# Editing a minibinder against ecotin

The target is ecotin, a serine protease inhibitor from Gammaproteobacteria.

Target sequence: MRKALTMTLVTAFSFATAACATAPVPDLNSVANYPVAQEGQSRHVIWLDTQQNEDLLKVEVVPGKQMLTDCNTRSLMGNFTAQDLQGWGYTYYQLGDVSGPISTLMACPDDTKIQAFVPVMGDNFTLPYNSKLPIVIYAPDDVEVRYRIWTGSKALKSAIQQ

Starting binder sequence: GLSREEALKEAEEQLEGIQRQLMEVVKKQKEKGKLSPESAKKFLSAMKDLQIDEIERFAKMKRPDLYDEFLELAKRKIKEFSEELKEELKNQ

Predicted structure:
Amino acid sequence: MRKALTMTLVTAFSFATAACATAPVPDLNSVANYPVAQEGQSRHVIWLDTQQNEDLLKVEVVPGKQMLTDCNTRSLMGNFTAQDLQGWGYTYYQLGDVSGPISTLMACPDDTKIQAFVPVMGDNFTLPYNSKLPIVIYAPDDVEVRYRIWTGSKALKSAIQQ
Amino acid sequence: GLSREEALKEAEEQLEGIQRQLMEVVKKQKEKGKLSPESAKKFLSAMKDLQIDEIERFAKMKRPDLYDEFLELAKRKIKEFSEELKEELKNQ
Repeated sequence: MRKALTMTLVTAFSFATAACATAPVPDLNSVANYPVAQEGQSRHVIWLDTQQNEDLLKVEVVPGKQMLTDCNTRSLMGNFTAQDLQGWGYTYYQLGDVSGPISTLMACPDDTKIQAFVPVMGDNFTLPYNSKLPIVIYAPDDVEVRYRIWTGSKALKSAIQQ
Repeated sequence: GLSREEALKEAEEQLEGIQRQLMEVVKKQKEKGKLSPESAKKFLSAMKDLQIDEIERFAKMKRPDLYDEFLELAKRKIKEFSEELKEELKNQ
């Protein structure tokens, strides 16, 4: 549907001449009838590898934009919400109201500038790790969606009473 | 180097600059009908994070010995911003 995203889905069926290093990517439509992205949005899909002890893993979704930066910290603002996929009980996510950037204002020690990934701030981007379901995110076309995996310790420690 | 009074004044100006940037975003979201108690909490959280990051960087660069005074200044600015947010929420 979007230009680059449909190319990825096509490669999921190309077994005949493909290098052995690439597994087919599932088709999102085979999972459920996720809505098409609205005008000005793109649909992003994260497929998670099966892991042992997935209950100790979390997925942090990190939306953002490539921007020219300096030594100051820059962040975007946005509204990340969970949505219920009607009739399926699955969850998908919307990122809206992207604004900013907001920046610290210290004088930098030199004039160096670099192109860097400026993330959207938020406290509700950490999701359960479940390799059986994709994470589906709708975001404005100029937003890139990245993610990282968090690993929890297996052992629990006791808090002290005071 | 900077005197204590000069450092506190410069820190306050930087913290006010961050406050103005964020309030501009708040007012823009209000114009779109998107300011709610829930989004205001997110703006307040952002204000806290940015103010703390600024004073940590400023103290490290200029006067590390004054960190606690910069922190008290940041707390005052955060409180001012919280009151500004409440006013914006009331003025539909």

Every structure and outcome here comes from computer prediction, with nothing measured in a laboratory.

## Design 1: arginine in place of both Gln14 and Leu50

Together, these edits are predicted to destabilize the complex relative to the starting binder. Originally, binder Gln14 on the first helix only brushes target Leu105 and Met106, while Leu50 on the second helix rests against target Ile102. The edited binder cannot be placed reliably on ecotin. A charge beside the nonpolar isoleucine may be costly, but either arginine could be responsible. The starting binder remains the current lead.

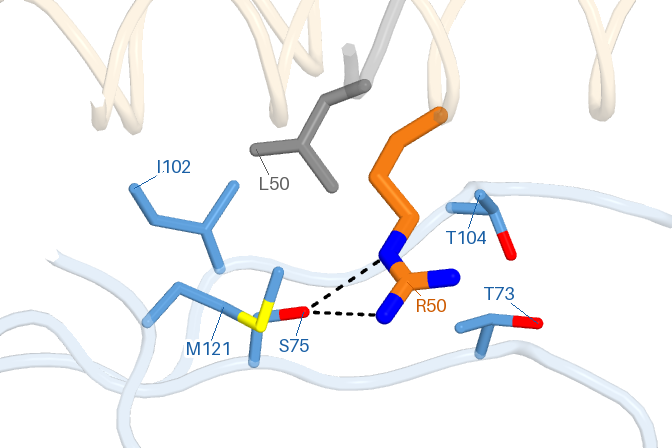
Arginine (orange) in place of binder Leu50 (gray), with target residues including Thr73, Ile102 and Thr104 in blue. Each close-up shows one of several predicted models, with close polar atoms joined by dashes; the text goes by what most predictions agree on, which may be fewer bonds.

## Design 2: methionine in place of Glu54

This edit is predicted to stabilize the complex greatly. On the binder's second helix, Glu54 lies against target Thr104 and Leu105 and hydrogen-bonds to the Leu105 backbone. Methionine gives up that bond and sits against target Thr104 and Met106. Elsewhere, binder Val25 and Leu50 gain contacts with target Met77 and Thr73, respectively, and binder Gln29 hydrogen-bonds to target Ser99. This largely nonpolar stretch of ecotin probably prefers an uncharged neighbor. The design becomes the current lead.

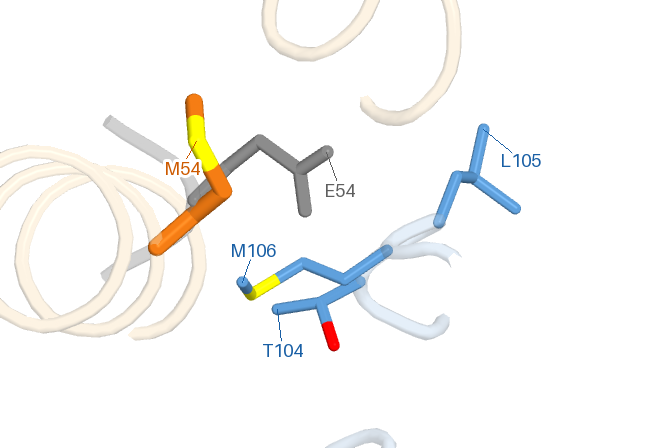
Methionine in place of binder Glu54, beside target Thr104, Leu105 and Met106.

## Design 3: glutamate in place of Gln29

The prediction here is a less stable complex. Gln29, on the binder's first helix, hydrogen-bonds to target Ser99, whereas glutamate hardly reaches it. The salt bridge between binder Lys34 and target Asp97 also disappears amid other contact shifts. Glutamate lacks glutamine's hydrogen-bond donor, and its charge may be unwelcome near that aspartate. Gln29 stays.

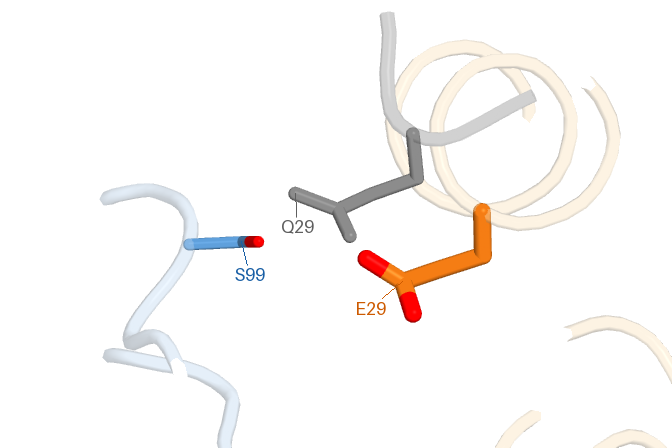
Glutamate in place of binder Gln29, with target Ser99.

## Design 4: asparagine in place of Leu50

A large destabilization is predicted. In the current lead, binder Leu50 nestles among target Thr73, Ser75, Ile102, Ser103 and Thr104. With asparagine, no dependable bound arrangement emerges. Leucine probably fills this site in a way that a smaller, polar amide cannot, and it is retained.

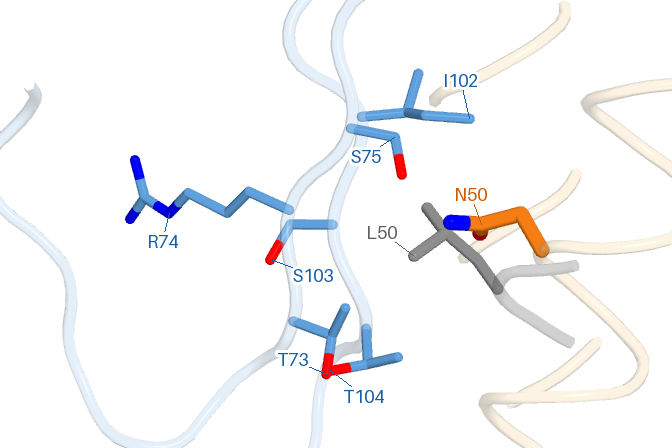
Asparagine in place of binder Leu50, overlaid on the earlier design's pose near target Thr73, Ser75, Ile102 and Thr104.

## Design 5: tyrosine in place of Phe43

Predicted stability is essentially unchanged. Either ring, projecting from the binder's second helix, leans on target Met77, so the added hydroxyl seems to offer little. Surrounding changes may cancel: binder Lys32 gains a salt bridge to target Asp97, for instance, while binder Gln29 loses its bond to target Ser99. The current lead keeps Phe43.

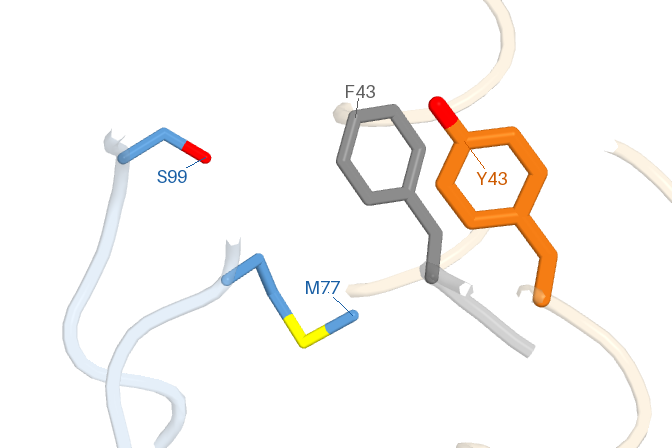
Tyrosine in place of binder Phe43, with target Met77 and Ser99.

## Design 6: valine in place of Met61

This edit is predicted to leave the complex about as stable as before. Met61, on the binder's second helix, touches target Met106, while the shorter valine finds no consistent partner. Either that contact matters little, or a new salt bridge between binder Lys42 and target Asp123 offsets its loss. Valine is not carried forward.

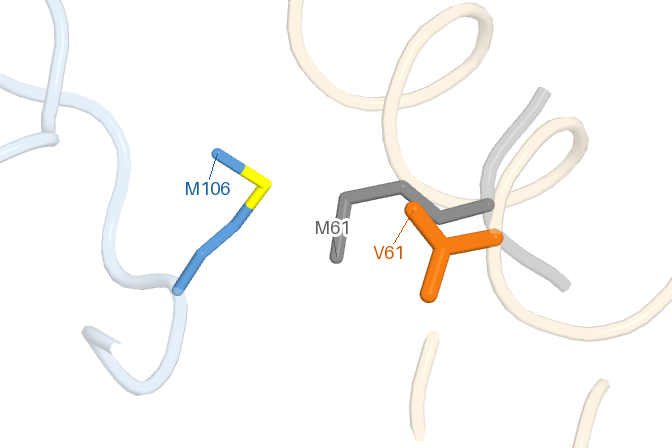
Valine in place of binder Met61, with target Met106.

## Design 7: methionine in place of Lys42, leucine in place of Phe43

The pair is predicted to destabilize the complex. Lys42, on the binder's second helix, only skims target Gly78, Asn79, Asp123 and Asn124. Methionine instead meets target Met77, which leucine also contacts, as phenylalanine does. Binder Gln29 loses its bond to target Ser99. Leucine may cover Met77 less well than an aromatic ring, though the two edits' effects cannot be separated. Neither is kept.

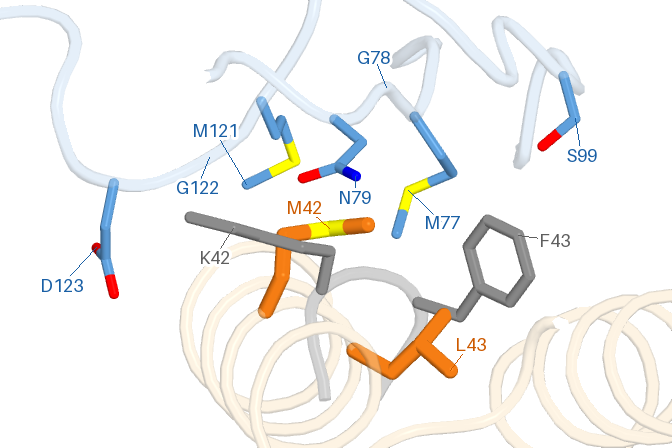
Methionine and leucine in place of binder Lys42 and Phe43, near target Met77, Asn79 and Asp123.

## Design 8: glutamine in place of Lys42, glutamate in place of Met61

These edits are predicted to stabilize the complex. Where lysine makes only glancing contacts, binder Gln42 settles against target Asn79 and hydrogen-bonds to its backbone and side chain. Binder Glu61 largely relinquishes the contact with target Met106, and binder Gln29 loses its bond to target Ser99. Amides pair well because each can donate and accept hydrogen bonds, which may explain the gain, but neither edit is tested alone. Both enter the current lead.

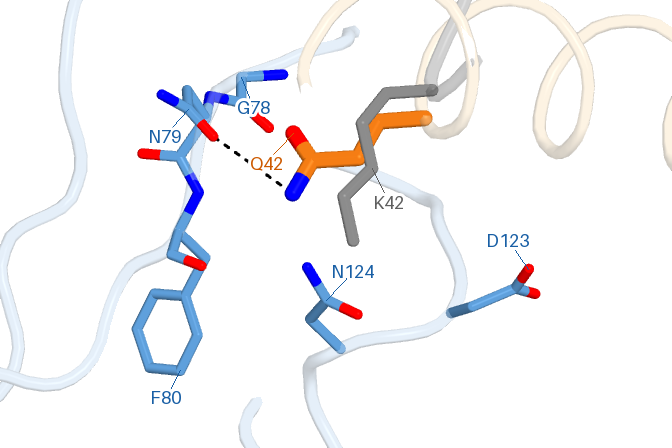
Glutamine in place of binder Lys42, near target Gly78, Asn79 and Asp123.

## Design 9: valine in place of Ala46

With this edit, the modelled complex is destabilized. Ala46, on the binder's second helix, touches target Met77 and Met121, but valine retains only Met77. Nearby, binder Gln42 fits less closely against target Asn79 and gains bonds to the backbones of target Gly78 and Met121. The branched side chain may shift how the helix sits in this context. The current lead is unchanged.

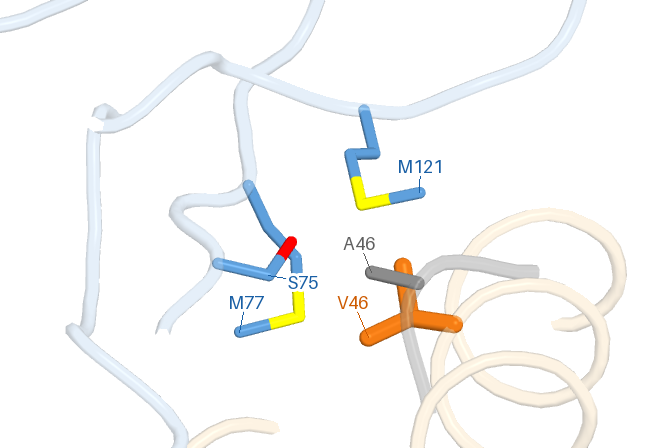
Valine in place of binder Ala46, with target Ser75, Met77 and Met121.

## Design 10: lysine in place of Gln42, tyrosine in place of Met47

This combination is predicted to destabilize the complex severely. Binder Lys42 keeps a hydrogen bond to target Asn79 and adds a salt bridge to target Asp123, but lacks glutamine's backbone bond. Further along the helix, Met47 grazes target Ile102, while tyrosine has no lasting contact. Binder Val25 also loses target Met77. These changes do not clearly explain so large an effect, or which edit causes it. Both are dropped.

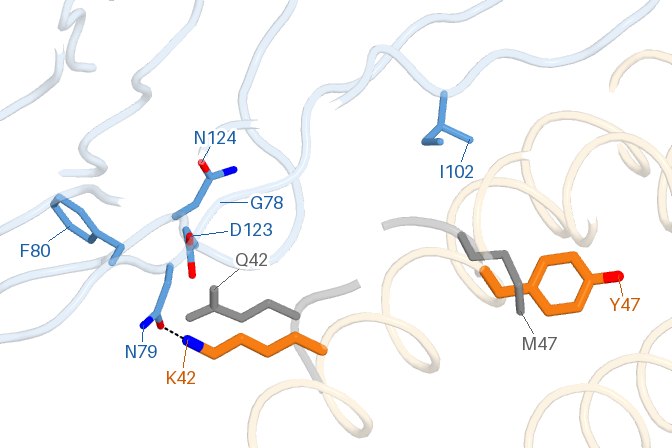
Lysine and tyrosine in place of binder Gln42 and Met47, with target Asn79, Ile102 and Asp123.

## Design 11: phenylalanine in place of Asp49

The complex is predicted to be far less stable. Asp49, on the binder's second helix, scarcely meets target Met121, whereas phenylalanine presses against both it and target Thr73. Meanwhile, binder Gln42 and Leu50 lose their close fit to target Asn79 and Ser103, respectively. The bulky ring may win its own contacts at its neighbors' expense. Asp49 remains.

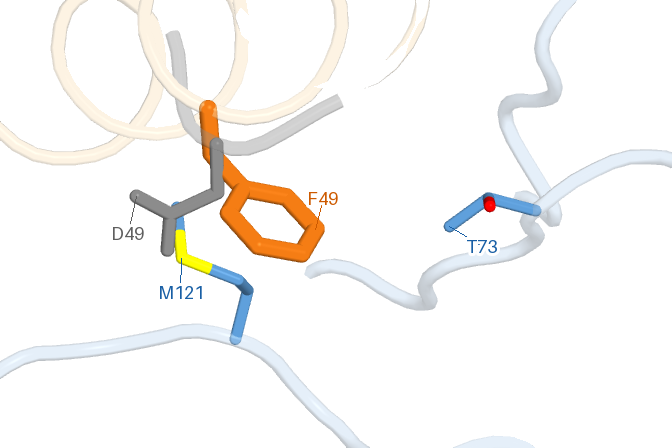
Phenylalanine in place of binder Asp49, beside target Thr73 and Met121.

## Design 12: leucine in place of Val25

Leucine is predicted to destabilize the complex sharply. Val25, on the binder's first helix, contacts target Met77, and leucine extends that reach to target Ser99, Gly100 and Ile102. However, binder Leu50 loses target Thr73 and Ser103. The extra bulk plausibly props the surfaces apart, so Val25 stays.

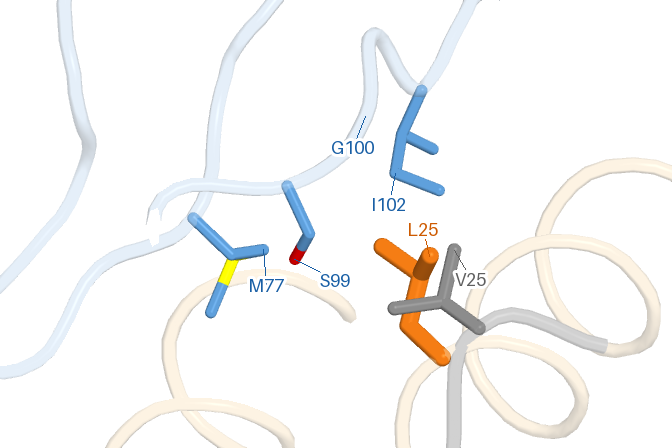
Leucine in place of binder Val25, among target Met77, Ser99, Gly100 and Ile102.

## Design 13: leucine in place of Gln42, valine in place of Ala46

A more stable complex is predicted for this pair. Binder Leu42 trades the bonds to target Asn79 for contact with target Gly78 and Gly122, where the absence of side chains can allow a close approach. Binder Val46 now reaches target Met77, Ile102 and Met121, and binder Gln29 hydrogen-bonds to target Asp97 and Ser99.

Only Leu42 distinguishes this from design 9, so leucine is favored when valine is present, perhaps because it lets valine seat more fully. Its effect beside alanine is untested. Both edits join the current lead.

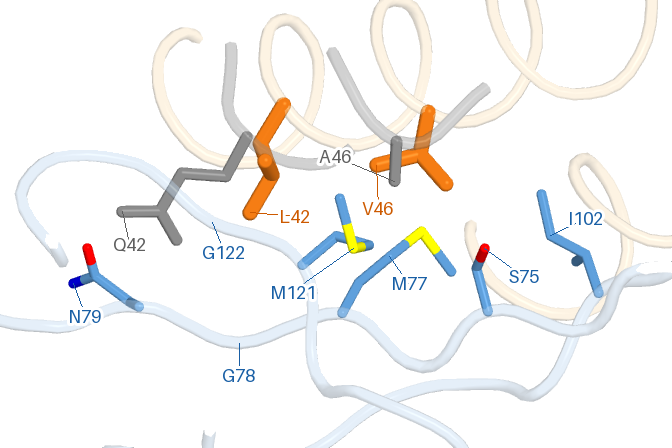
Leucine and valine in place of binder Gln42 and Ala46, near target Met77, Gly78, Ile102, Met121 and Gly122.

## Design 14: asparagine in place of Met54

The edit is predicted to stabilize the complex. Binder Asn54 preserves methionine's contacts with target Thr104 and Met106 and adds a hydrogen bond to the backbone of target Leu105. Binder Gln14 and Ile18 also close in on Leu105, although binder Gln29 loses its hydrogen bonds and Lys32 its salt bridge. The original glutamate bonds to the same backbone, so the advantage probably lies in making that bond without a charge. This design becomes the current lead.

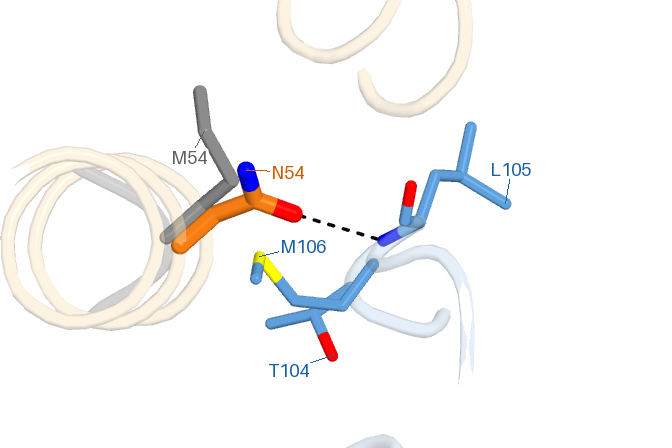
Asparagine in place of binder Met54, beside target Thr104, Leu105 and Met106.

## Design 15: methionine in place of Ile18, asparagine in place of Leu50

Strong destabilization is predicted. On the binder's first helix, Ile18 contacts target Thr104 and Leu105, while methionine shifts to Ile102, Ser103 and Thr104. Binder Asn50 exchanges leucine's broad contact for a hydrogen bond to target Ser75, and binder Asp53 loses its hold on target Thr73 and Thr104. Design 4 makes asparagine the likely cause, leaving methionine's effect unknown. Neither edit is kept.

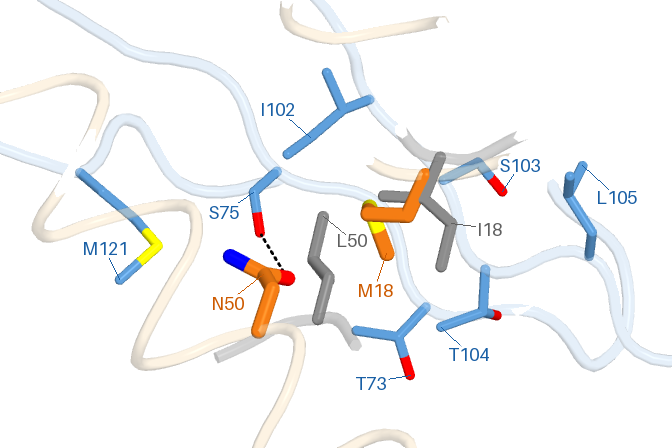
Methionine and asparagine in place of binder Ile18 and Leu50, near target Ser75, Ile102, Thr104 and Leu105.

## What the predictions favor against ecotin

Design 14 is the best overall, with a predicted complex far more stable than the starting one. It carries leucine in place of Lys42, valine in place of Ala46, asparagine in place of Glu54 and glutamate in place of Met61.

Final binder sequence: GLSREEALKEAEEQLEGIQRQLMEVVKKQKEKGKLSPESAKLFLSVMKDLQIDNIERFAKEKRPDLYDEFLELAKRKIKEFSEELKEELKNQ

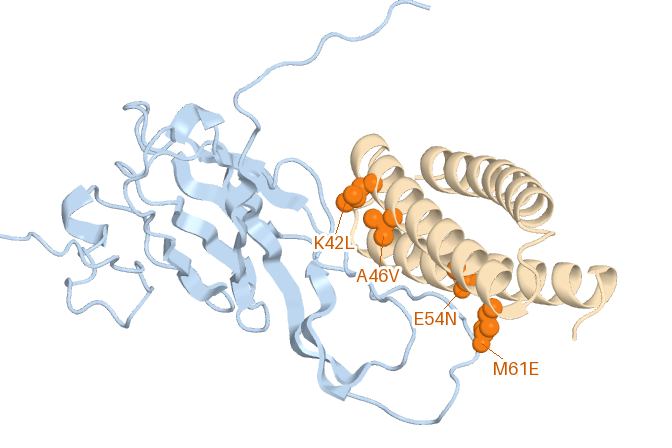
The final complex, with ecotin in pale blue, the binder in pale orange and side chains that differ from the start as orange spheres.

The predictions favor a closely fitted nonpolar face against ecotin's loops. Binder Leu22, Val25, Phe43, Val46 and Leu50 together cover target Met77, Ile102 and Met121. Leucine is preferred at binder position 50, valine at 25, and either phenylalanine or tyrosine at 43. Valine at 46 is favored together with leucine at 42, but not with glutamine there.

Hydrogen bonds to the target's backbone border this face: binder Gln21, Asn54 and Arg57 reach target Ser103, Leu105 and Cys71, respectively. Of these binder positions, only 54 is varied, and it favors a neutral side chain, with asparagine the best tried. Binder Asp53 and Arg57 also bond to target Thr73, and binder Lys34 pairs with target Asp97. Binder position 61 appears tolerant.

The predictions argue against a polar residue at binder position 50, a negative charge at 29 or 54, and extra bulk at 25 or 49, even when the larger side chain touches more of the target.